Substitutions in a nanobody against ribonuclease VapC

The target is the bacterial ribonuclease VapC: MNVVDSSAWLEYFANDSNASFLARAIERTEKLLVPSLVVYEVFKRVLQQRDEGHALQAVAVMQQGTVVDLDARLALLAARISLERKLPMADSVFLATARVYGATVWTQDADFKDLPGVQFRRHTP

The starting nanobody, numbered sequentially along its chain, is: QLQLVESGGGLVQAGGSMRLSCAASRNIRFNIVGWHRQAPGKQRELVAKILLLRTDYADSVKGRFTISRDNTKNTVYLQMNSLKVEDTAVYYCAAGYAYSKGEYWGQGTQVTVSS

Structure prediction before any mutation:
Amino acid sequence: MNVVDSSAWLEYFANDSNASFLARAIERTEKLLVPSLVVYEVFKRVLQQRDEGHALQAVAVMQQGTVVDLDARLALLAARISLERKLPMADSVFLATARVYGATVWTQDADFKDLPGVQFRRHTP
Amino acid sequence: QLQLVESGGGLVQAGGSMRLSCAASRNIRFNIVGWHRQAPGKQRELVAKILLLRTDYADSVKGRFTISRDNTKNTVYLQMNSLKVEDTAVYYCAAGYAYSKGEYWGQGTQVTVSS
Repeated sequence: MNVVDSSAWLEYFANDSNASFLARAIERTEKLLVPSLVVYEVFKRVLQQRDEGHALQAVAVMQQGTVVDLDARLALLAARISLERKLPMADSVFLATARVYGATVWTQDADFKDLPGVQFRRHTP
Repeated sequence: QLQLVESGGGLVQAGGSMRLSCAASRNIRFNIVGWHRQAPGKQRELVAKILLLRTDYADSVKGRFTISRDNTKNTVYLQMNSLKVEDTAVYYCAAGYAYSKGEYWGQGTQVTVSS
């Protein structure tokens, strides 16, 4: 199973330098987990920088994976991760989801580069 | 780089039918793919678009044109029925993502509808 963070989703939708790398997770939708908070972050960013039509199109693609909601179990784990790693709420919910499902993290965020098995690639403008 | 090649254009009588094809050089499953047209002296206009199973049409073609896709062939189709002289234009295929800075465009195919 694979999970992709919001900046990586936006990189894919921008068809930017890491899009081909990230396509290996995003386009295998049968193995793709999508935390609902990542849907929130991507929708909000595309809505701000484009329009609602484009934002809904991005969400339609994300919904081809399995959307995972934040439940109480995930919330408790995310809170512990947030304190332990000094991460913002969204990052900690993302990591909590990856841990509970045993998913491989796909990210451009260097804060995650040391995770076991992470698929990390720094964004290059 | 994504390449798009249109085919299927030509001359057709008013009331007739024609199917355009847009063949992509790679998988376009998650691309927004659209057909656009440009008549002489007019601005290019969107005719139809498809993302996954969702379709949208310009009001001028709704009920007459159908966009569809075959992901196994990386191809998008435009079925044009009940053609009118006003449908005469160069038809272009375009593909993009929700956040991309631009679209990939084909070279276009001429559709001429004679009265």

All structures and effects on binding below are computed predictions, and none has been tested by experiment.

1. How does L52V change the starting design's binding to the target? It is predicted to boost binding. In the binder's CDR2, Leu52 rests against the target's helical residues Ala60 and Gln64. The shorter Val52 keeps Ala60, leaves Gln64, and meets target Gln57 through both packing and a backbone hydrogen bond. The backbone of binder Phe30 also bonds to Gln57, and binder Leu53 reaches Ala60. A closer seat on the helix may outweigh the lost contacts of binder Ala98 with Gln57 and binder Tyr99 with target Gln49. This variant becomes the reference, the design on which further substitutions are made and judged.

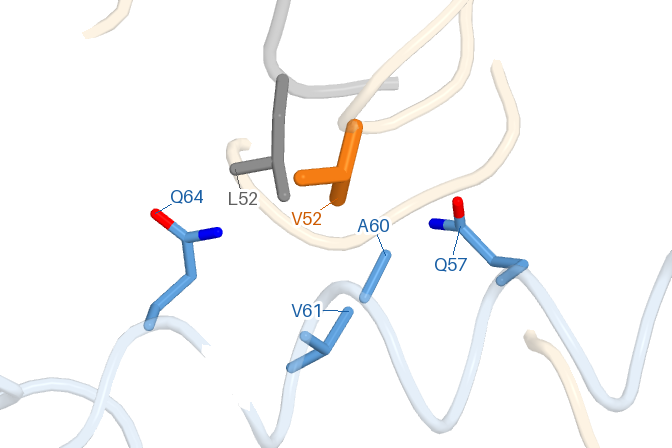
L52V beside target Gln57, Ala60, Val61 and Gln64, with the old side chain in gray, the new one in orange and target residues in blue. Here and below, any dashes link polar atoms that lie close in one sampled model; the text follows the consensus of the predictions, so the two can differ.

2. Is the Y99W variant an improvement over the reference? No, it is a large step backward in predicted binding. Binder Tyr99, in CDR3, nestles among target Leu10, Phe13, Ala14, Arg45, Val46 and Gln49, and its backbone bonds to that of Phe13. With tryptophan, the binder cannot be placed reliably on the target. The double ring may be too bulky for a site that encloses a single ring.

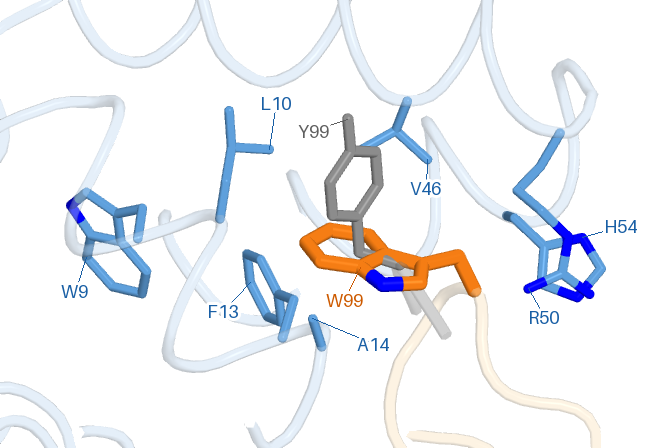
Y99W among target Leu10, Phe13, Ala14, Val46 and Arg50.

3. Does Y99F strengthen the binder's hold on the target? No, modeled binding gets weaker. Binder Phe99 touches the same target residues as tyrosine and keeps the backbone bond to target Phe13, so the contacts do not explain the loss. Only the hydroxyl is missing, which suggests that a polar tip suits this partly polar site.

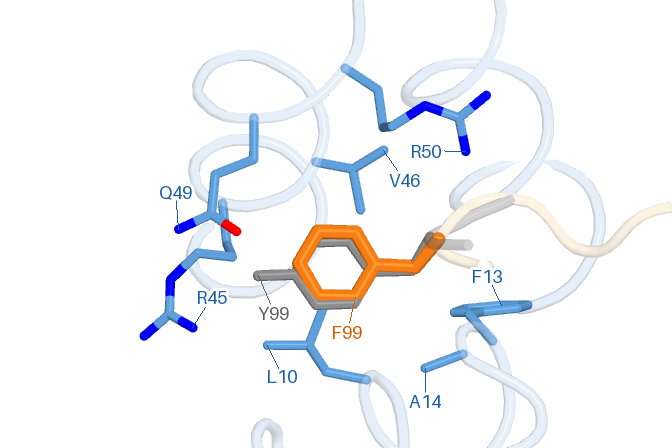
Y99F among target Leu10, Phe13, Arg45, Val46 and Gln49.

4. What does R29Y do to the binder's affinity? It lowers predicted affinity sharply. Binder Arg29, in CDR1, donates a hydrogen bond to the backbone of target Glu27. The tyrosine variant yields no trustworthy model of the complex. A rigid, neutral ring is probably a poor substitute for a flexible, positively charged donor beside an acidic residue.

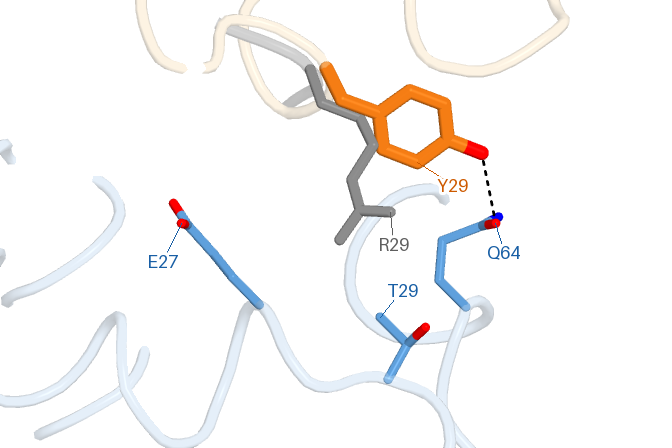
R29Y near target Glu27, Thr29 and Gln64.

5. How does Y97I change binding? It severely erodes predicted binding. Tyr97, in the binder's CDR3, lies against target Phe13 and Asn15, where a helix gives way to a loop. With isoleucine the binding arrangement is uncertain, so no new contacts can be assigned. A broad, flat ring plausibly covers this surface better than a short, branched side chain.

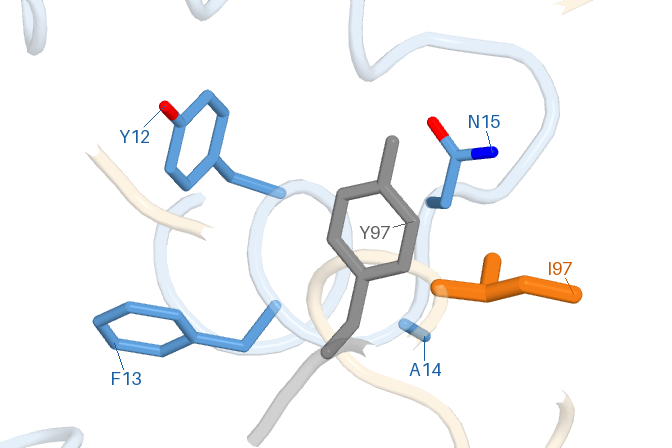
Y97I laid onto the reference's pose, with target Tyr12, Phe13, Ala14 and Asn15.

6. Does the F30N variant improve on the reference? No, it is predicted to bind far less well. The ring of binder Phe30, in CDR1, sits against target Glu27, Thr29, Val61 and Gln64, while its backbone bonds to target Gln57. The asparagine variant finds no convincing position on the target, perhaps because a small polar amide cannot replace that much nonpolar packing.

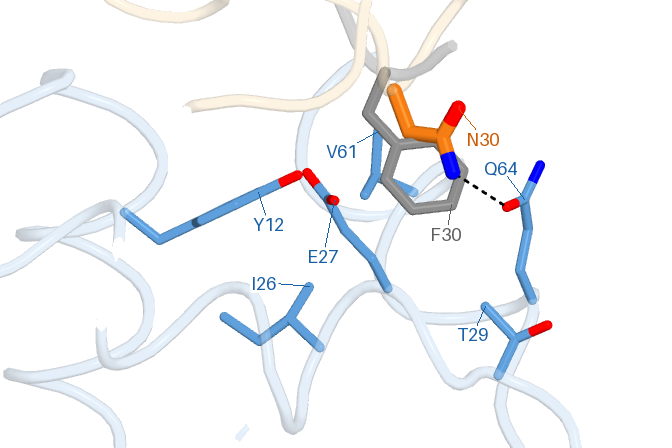
F30N near target Glu27, Thr29, Val61 and Gln64.

7. Does N31L/L51E strengthen how the binder holds onto the target? Yes, it strengthens predicted binding. Binder position 31, in CDR1, only grazes target Gln57, whether as asparagine or leucine. In CDR2, Leu51 presses against Gln57, whereas Glu51 hardly reaches it. Elsewhere, binder Arg29 gains a hydrogen bond to target Thr29, and the backbone of binder Ala98 loses its bond to target Arg50. The benefit may be indirect, and neither substitution can be credited alone. Both are carried into the new reference.

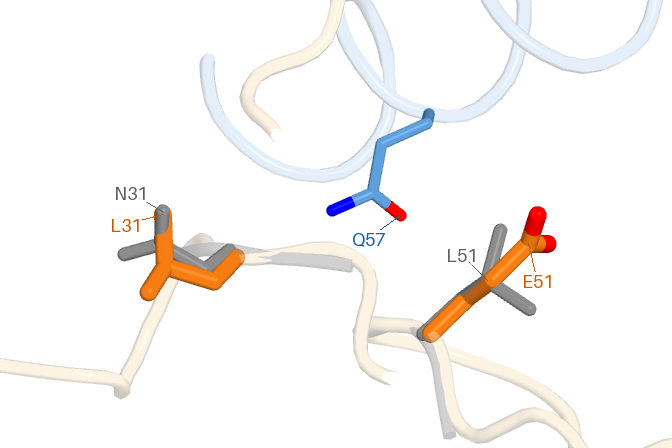
N31L/L51E shown with target Gln57.

8. What does L31Y do to affinity for the target? Computed affinity falls steeply. Binder Leu31 makes only glancing contact with target Gln57, and the tyrosine variant has no dependable binding geometry, so the contacts offer no explanation. One possibility is that the larger ring disturbs the shape of CDR1, which also carries Arg29 and Phe30.

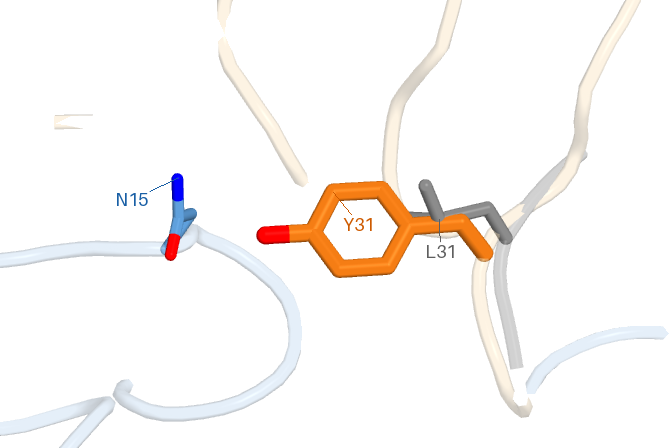
L31Y shown with target Asn15.

9. Briefly, how does Y104E change binding? It is expected to boost binding. Binder Tyr104, in CDR3, hydrogen-bonds to target Asn15, while Glu104 makes no lasting contact. Binder Arg26, Asn27 and Phe30 also let go of target Asn15, Glu27 and Tyr12, respectively. In exchange, binder Arg29 bonds to target Gln64 through both side chain and backbone, and binder Tyr97 settles against target Tyr12. Releasing a peripheral bond may let the loops find a better overall fit. This variant becomes the reference.

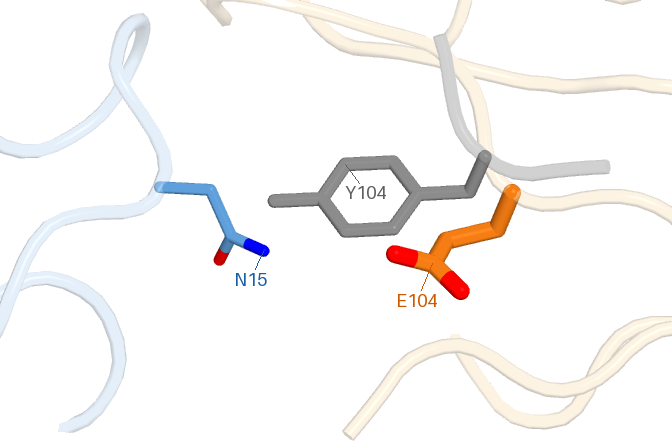
Y104E shown with target Asn15.

10. Is the Y99R/S100G variant an improvement over the reference? No, its predicted binding is much worse. Binder Arg99 hydrogen-bonds to target Gln49 and the backbone of target Leu10, but lacks tyrosine's packing against target Val46, Gln49 and Arg50. Binder Gly100 keeps the backbone bond to target Phe13 and loses Ser100's backbone bond to Arg50, which now bonds to the binder's backbone at positions 98 and 99. Lost ring packing, a positive charge near Arg50 or a floppier CDR3 could each contribute.

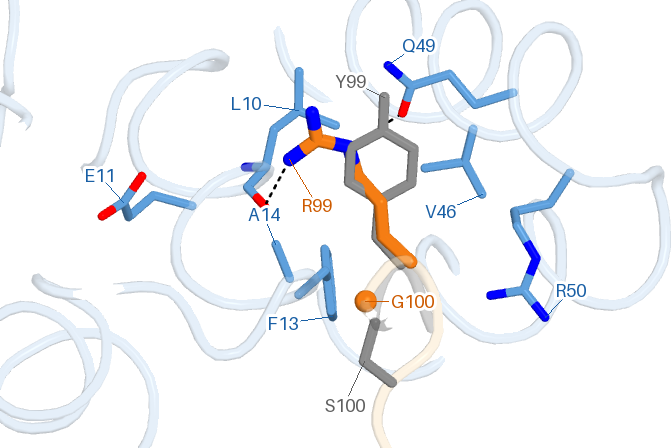
Y99R/S100G among target Leu10, Phe13, Ala14, Gln49 and Arg50.

11. Does A98W/Y99M tighten the binder's grip? No, modeled binding gets far weaker. In CDR3, binder Ala98 fits against target Phe13, Gln57 and Ala58. Trp98 leaves Ala58, reaches target His54 and Val61, and adds backbone bonds to target Phe13 and Arg50. Binder Met99, however, gives up packing with target Leu10 and Arg50. Binder Ile32 and Val52 stop packing against Gln57 as binder Leu53 takes it up, and binder Ser100 loses its bond to Phe13. Tryptophan may crowd the interface, but its effect cannot be separated from the loss of tyrosine.

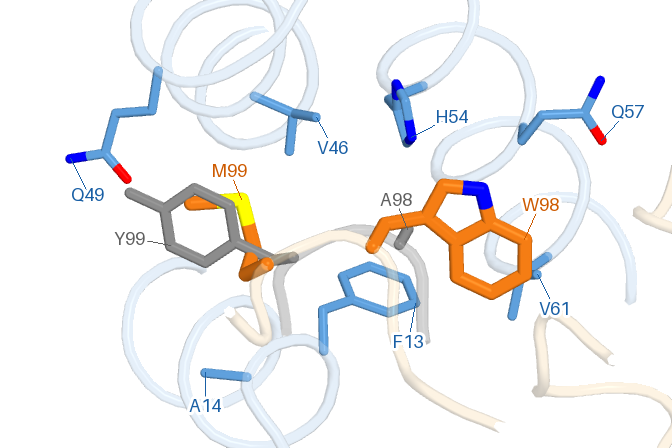
A98W/Y99M among target Phe13, Val46, Gln49, His54, Gln57 and Val61.

12. What does E51N/Y97V do to the binder's affinity? It greatly lowers predicted affinity. Binder Asn51 sits closer to target Gln57 than glutamate does. Binder Val97 keeps target Phe13 and Asn15 but trades Tyr12 for Ala14. Binder Leu53 picks up target Leu56, while binder Ala98 slips off Gln57. The result with Y97I makes the missing ring a likely contributor, although this pair does not isolate it.

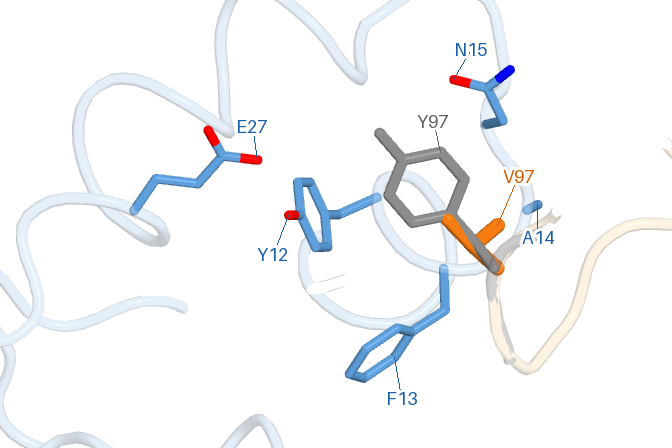
Y97V beside target Tyr12, Phe13, Ala14 and Asn15.

13. How does F30L alter binding to the target? It erodes computed binding badly. In the current reference, binder Phe30 leans on target Glu27 and Thr29. Leu30 touches target Tyr12 instead, and the binder shifts position. Binder Arg29 loses its hydrogen bonds to target Thr29 and Gln64, and new contacts, including its salt bridge with Glu27, apparently do not compensate. Together with F30N, this suggests that the ring's size and shape matter, beyond simply being nonpolar.

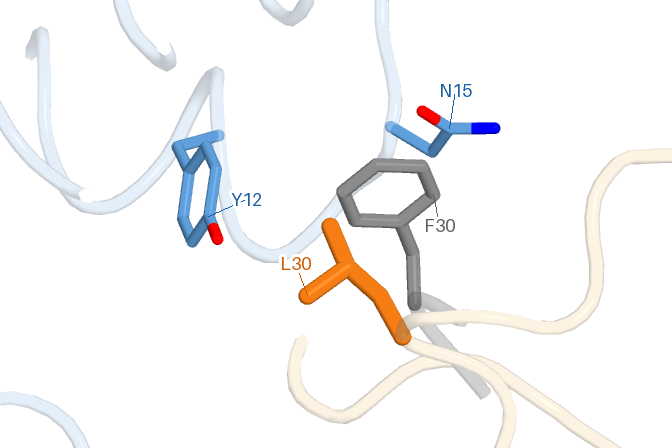
F30L with the reference binder laid onto the variant's pose, beside target Tyr12 and Asn15.

14. Is the R29Y/E51N variant better than the reference? No, it is a major step backward in modeled binding. Binder Tyr29 contacts and hydrogen-bonds to target Gln64, but lacks arginine's bond to target Thr29 and its backbone bond to Gln64. Binder Asn51 again moves against target Gln57. Since R29Y alone fares very poorly on an earlier reference, it probably accounts for at least part of the loss.

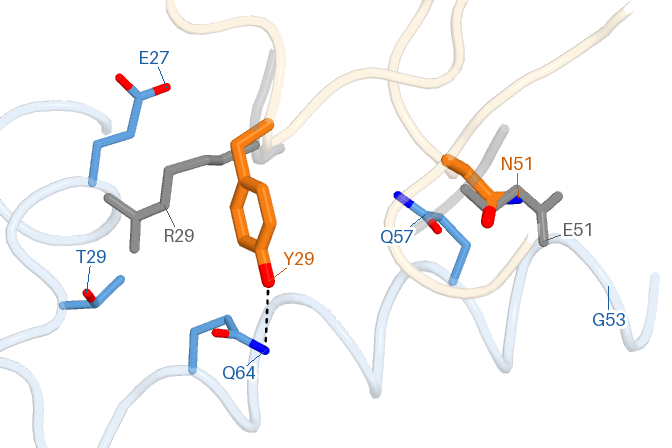
R29Y/E51N with target Glu27, Thr29, Gly53, Gln57 and Gln64.

15. Does E51T strengthen the hold on the target? No, predicted binding stays roughly where it is. Binder Glu51 merely brushes target Gly53 and Gln57, and Thr51 just skims Gln57. With so little contact, neither glutamate's charge nor its length seems essential. The reference keeps Glu51.

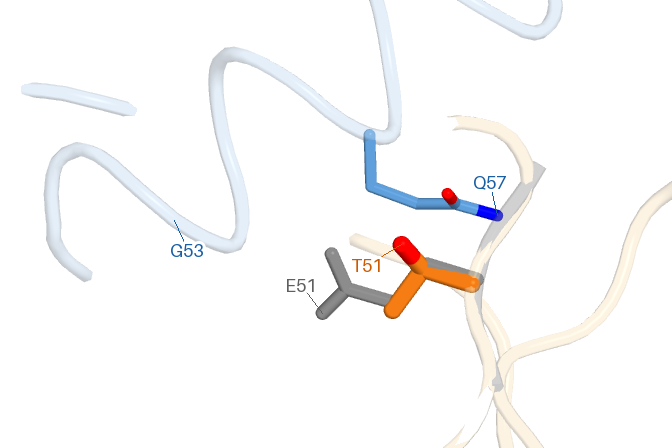
E51T near target Gly53 and Gln57.

16. What does R29H/Y99V do to affinity? It causes a large drop in expected affinity. The binder loses both the arginine that bonds to target Thr29 and Gln64 and the tyrosine lodged among target Leu10, Phe13, Val46 and their neighbors. The modeled complex is too uncertain to interpret. Histidine may lack the reach and valine the volume, but their shares of the loss are unknown.

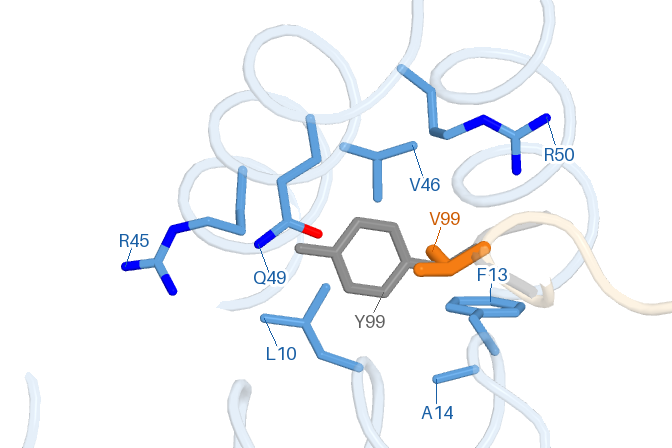
Y99V among target Leu10, Phe13, Ala14, Val46 and Gln49.

17. In short, how does R29N/L53Y change binding? It is predicted to erode binding. Binder Asn29 retains the backbone bond to target Gln64 but loses arginine's side-chain bonds to target Thr29 and Gln64. In CDR2, binder Tyr53 rests on target Ala60 as leucine does, while binder Val52 no longer packs against target Gln57. Asparagine may be too short, or the added ring may displace CDR2, and the pair does not distinguish these causes.

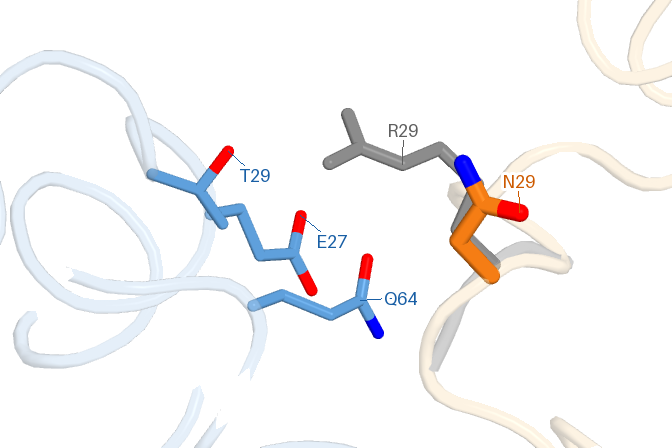
R29N near target Glu27, Thr29 and Gln64.

The best design overall is variant 9, which carries N31L/L51E/L52V/Y104E relative to the start. It is predicted to bind far better than the starting nanobody, and its interface is modeled with confidence.

Its sequence is: QLQLVESGGGLVQAGGSMRLSCAASRNIRFLIVGWHRQAPGKQRELVAKIEVLRTDYADSVKGRFTISRDNTKNTVYLQMNSLKVEDTAVYYCAAGYAYSKGEEWGQGTQVTVSS

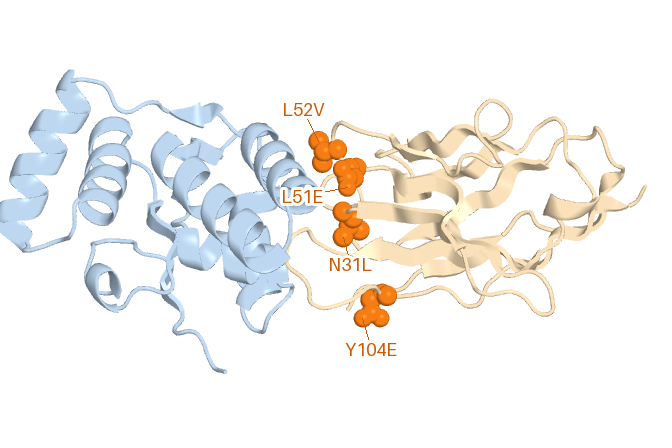
The whole final complex, with the target in pale blue, the binder in pale orange and side chains that differ from the start as orange spheres.

Against VapC, the predictions favor a binder anchored by CDR3. Binder Tyr99 fills the site formed by target Leu10, Phe13, Ala14, Val46, Gln49 and Arg50, where phenylalanine does worse and tryptophan far worse. Binder Tyr97 covers target Tyr12, Phe13 and Asn15, and the small Ala98 fits against target Phe13, Gln57 and Ala58. The backbones of binder Tyr99 and Ser100 fasten the loop to the backbone of target Phe13.

In the binder's CDR1, the predictions favor a long hydrogen-bond donor, Arg29, reaching target Thr29 and Gln64, next to an aromatic Phe30 lying on target Glu27 and Thr29. In CDR2, compact valine is preferred to leucine at position 52, against target Gln57 and Ala60. Binder positions with little direct contact count too: 104 does better with glutamate than tyrosine, 31 does much better with leucine than tyrosine, and 51 accepts glutamate or threonine about equally.

The changes to avoid in the binder are removing the rings at 30, 97 or 99, enlarging the side chains at 31 or 99, and replacing Arg29. New contacts alone are a poor guide, since the predictions favor designs that keep the aromatic anchors and the arginine while adjusting the residues around them.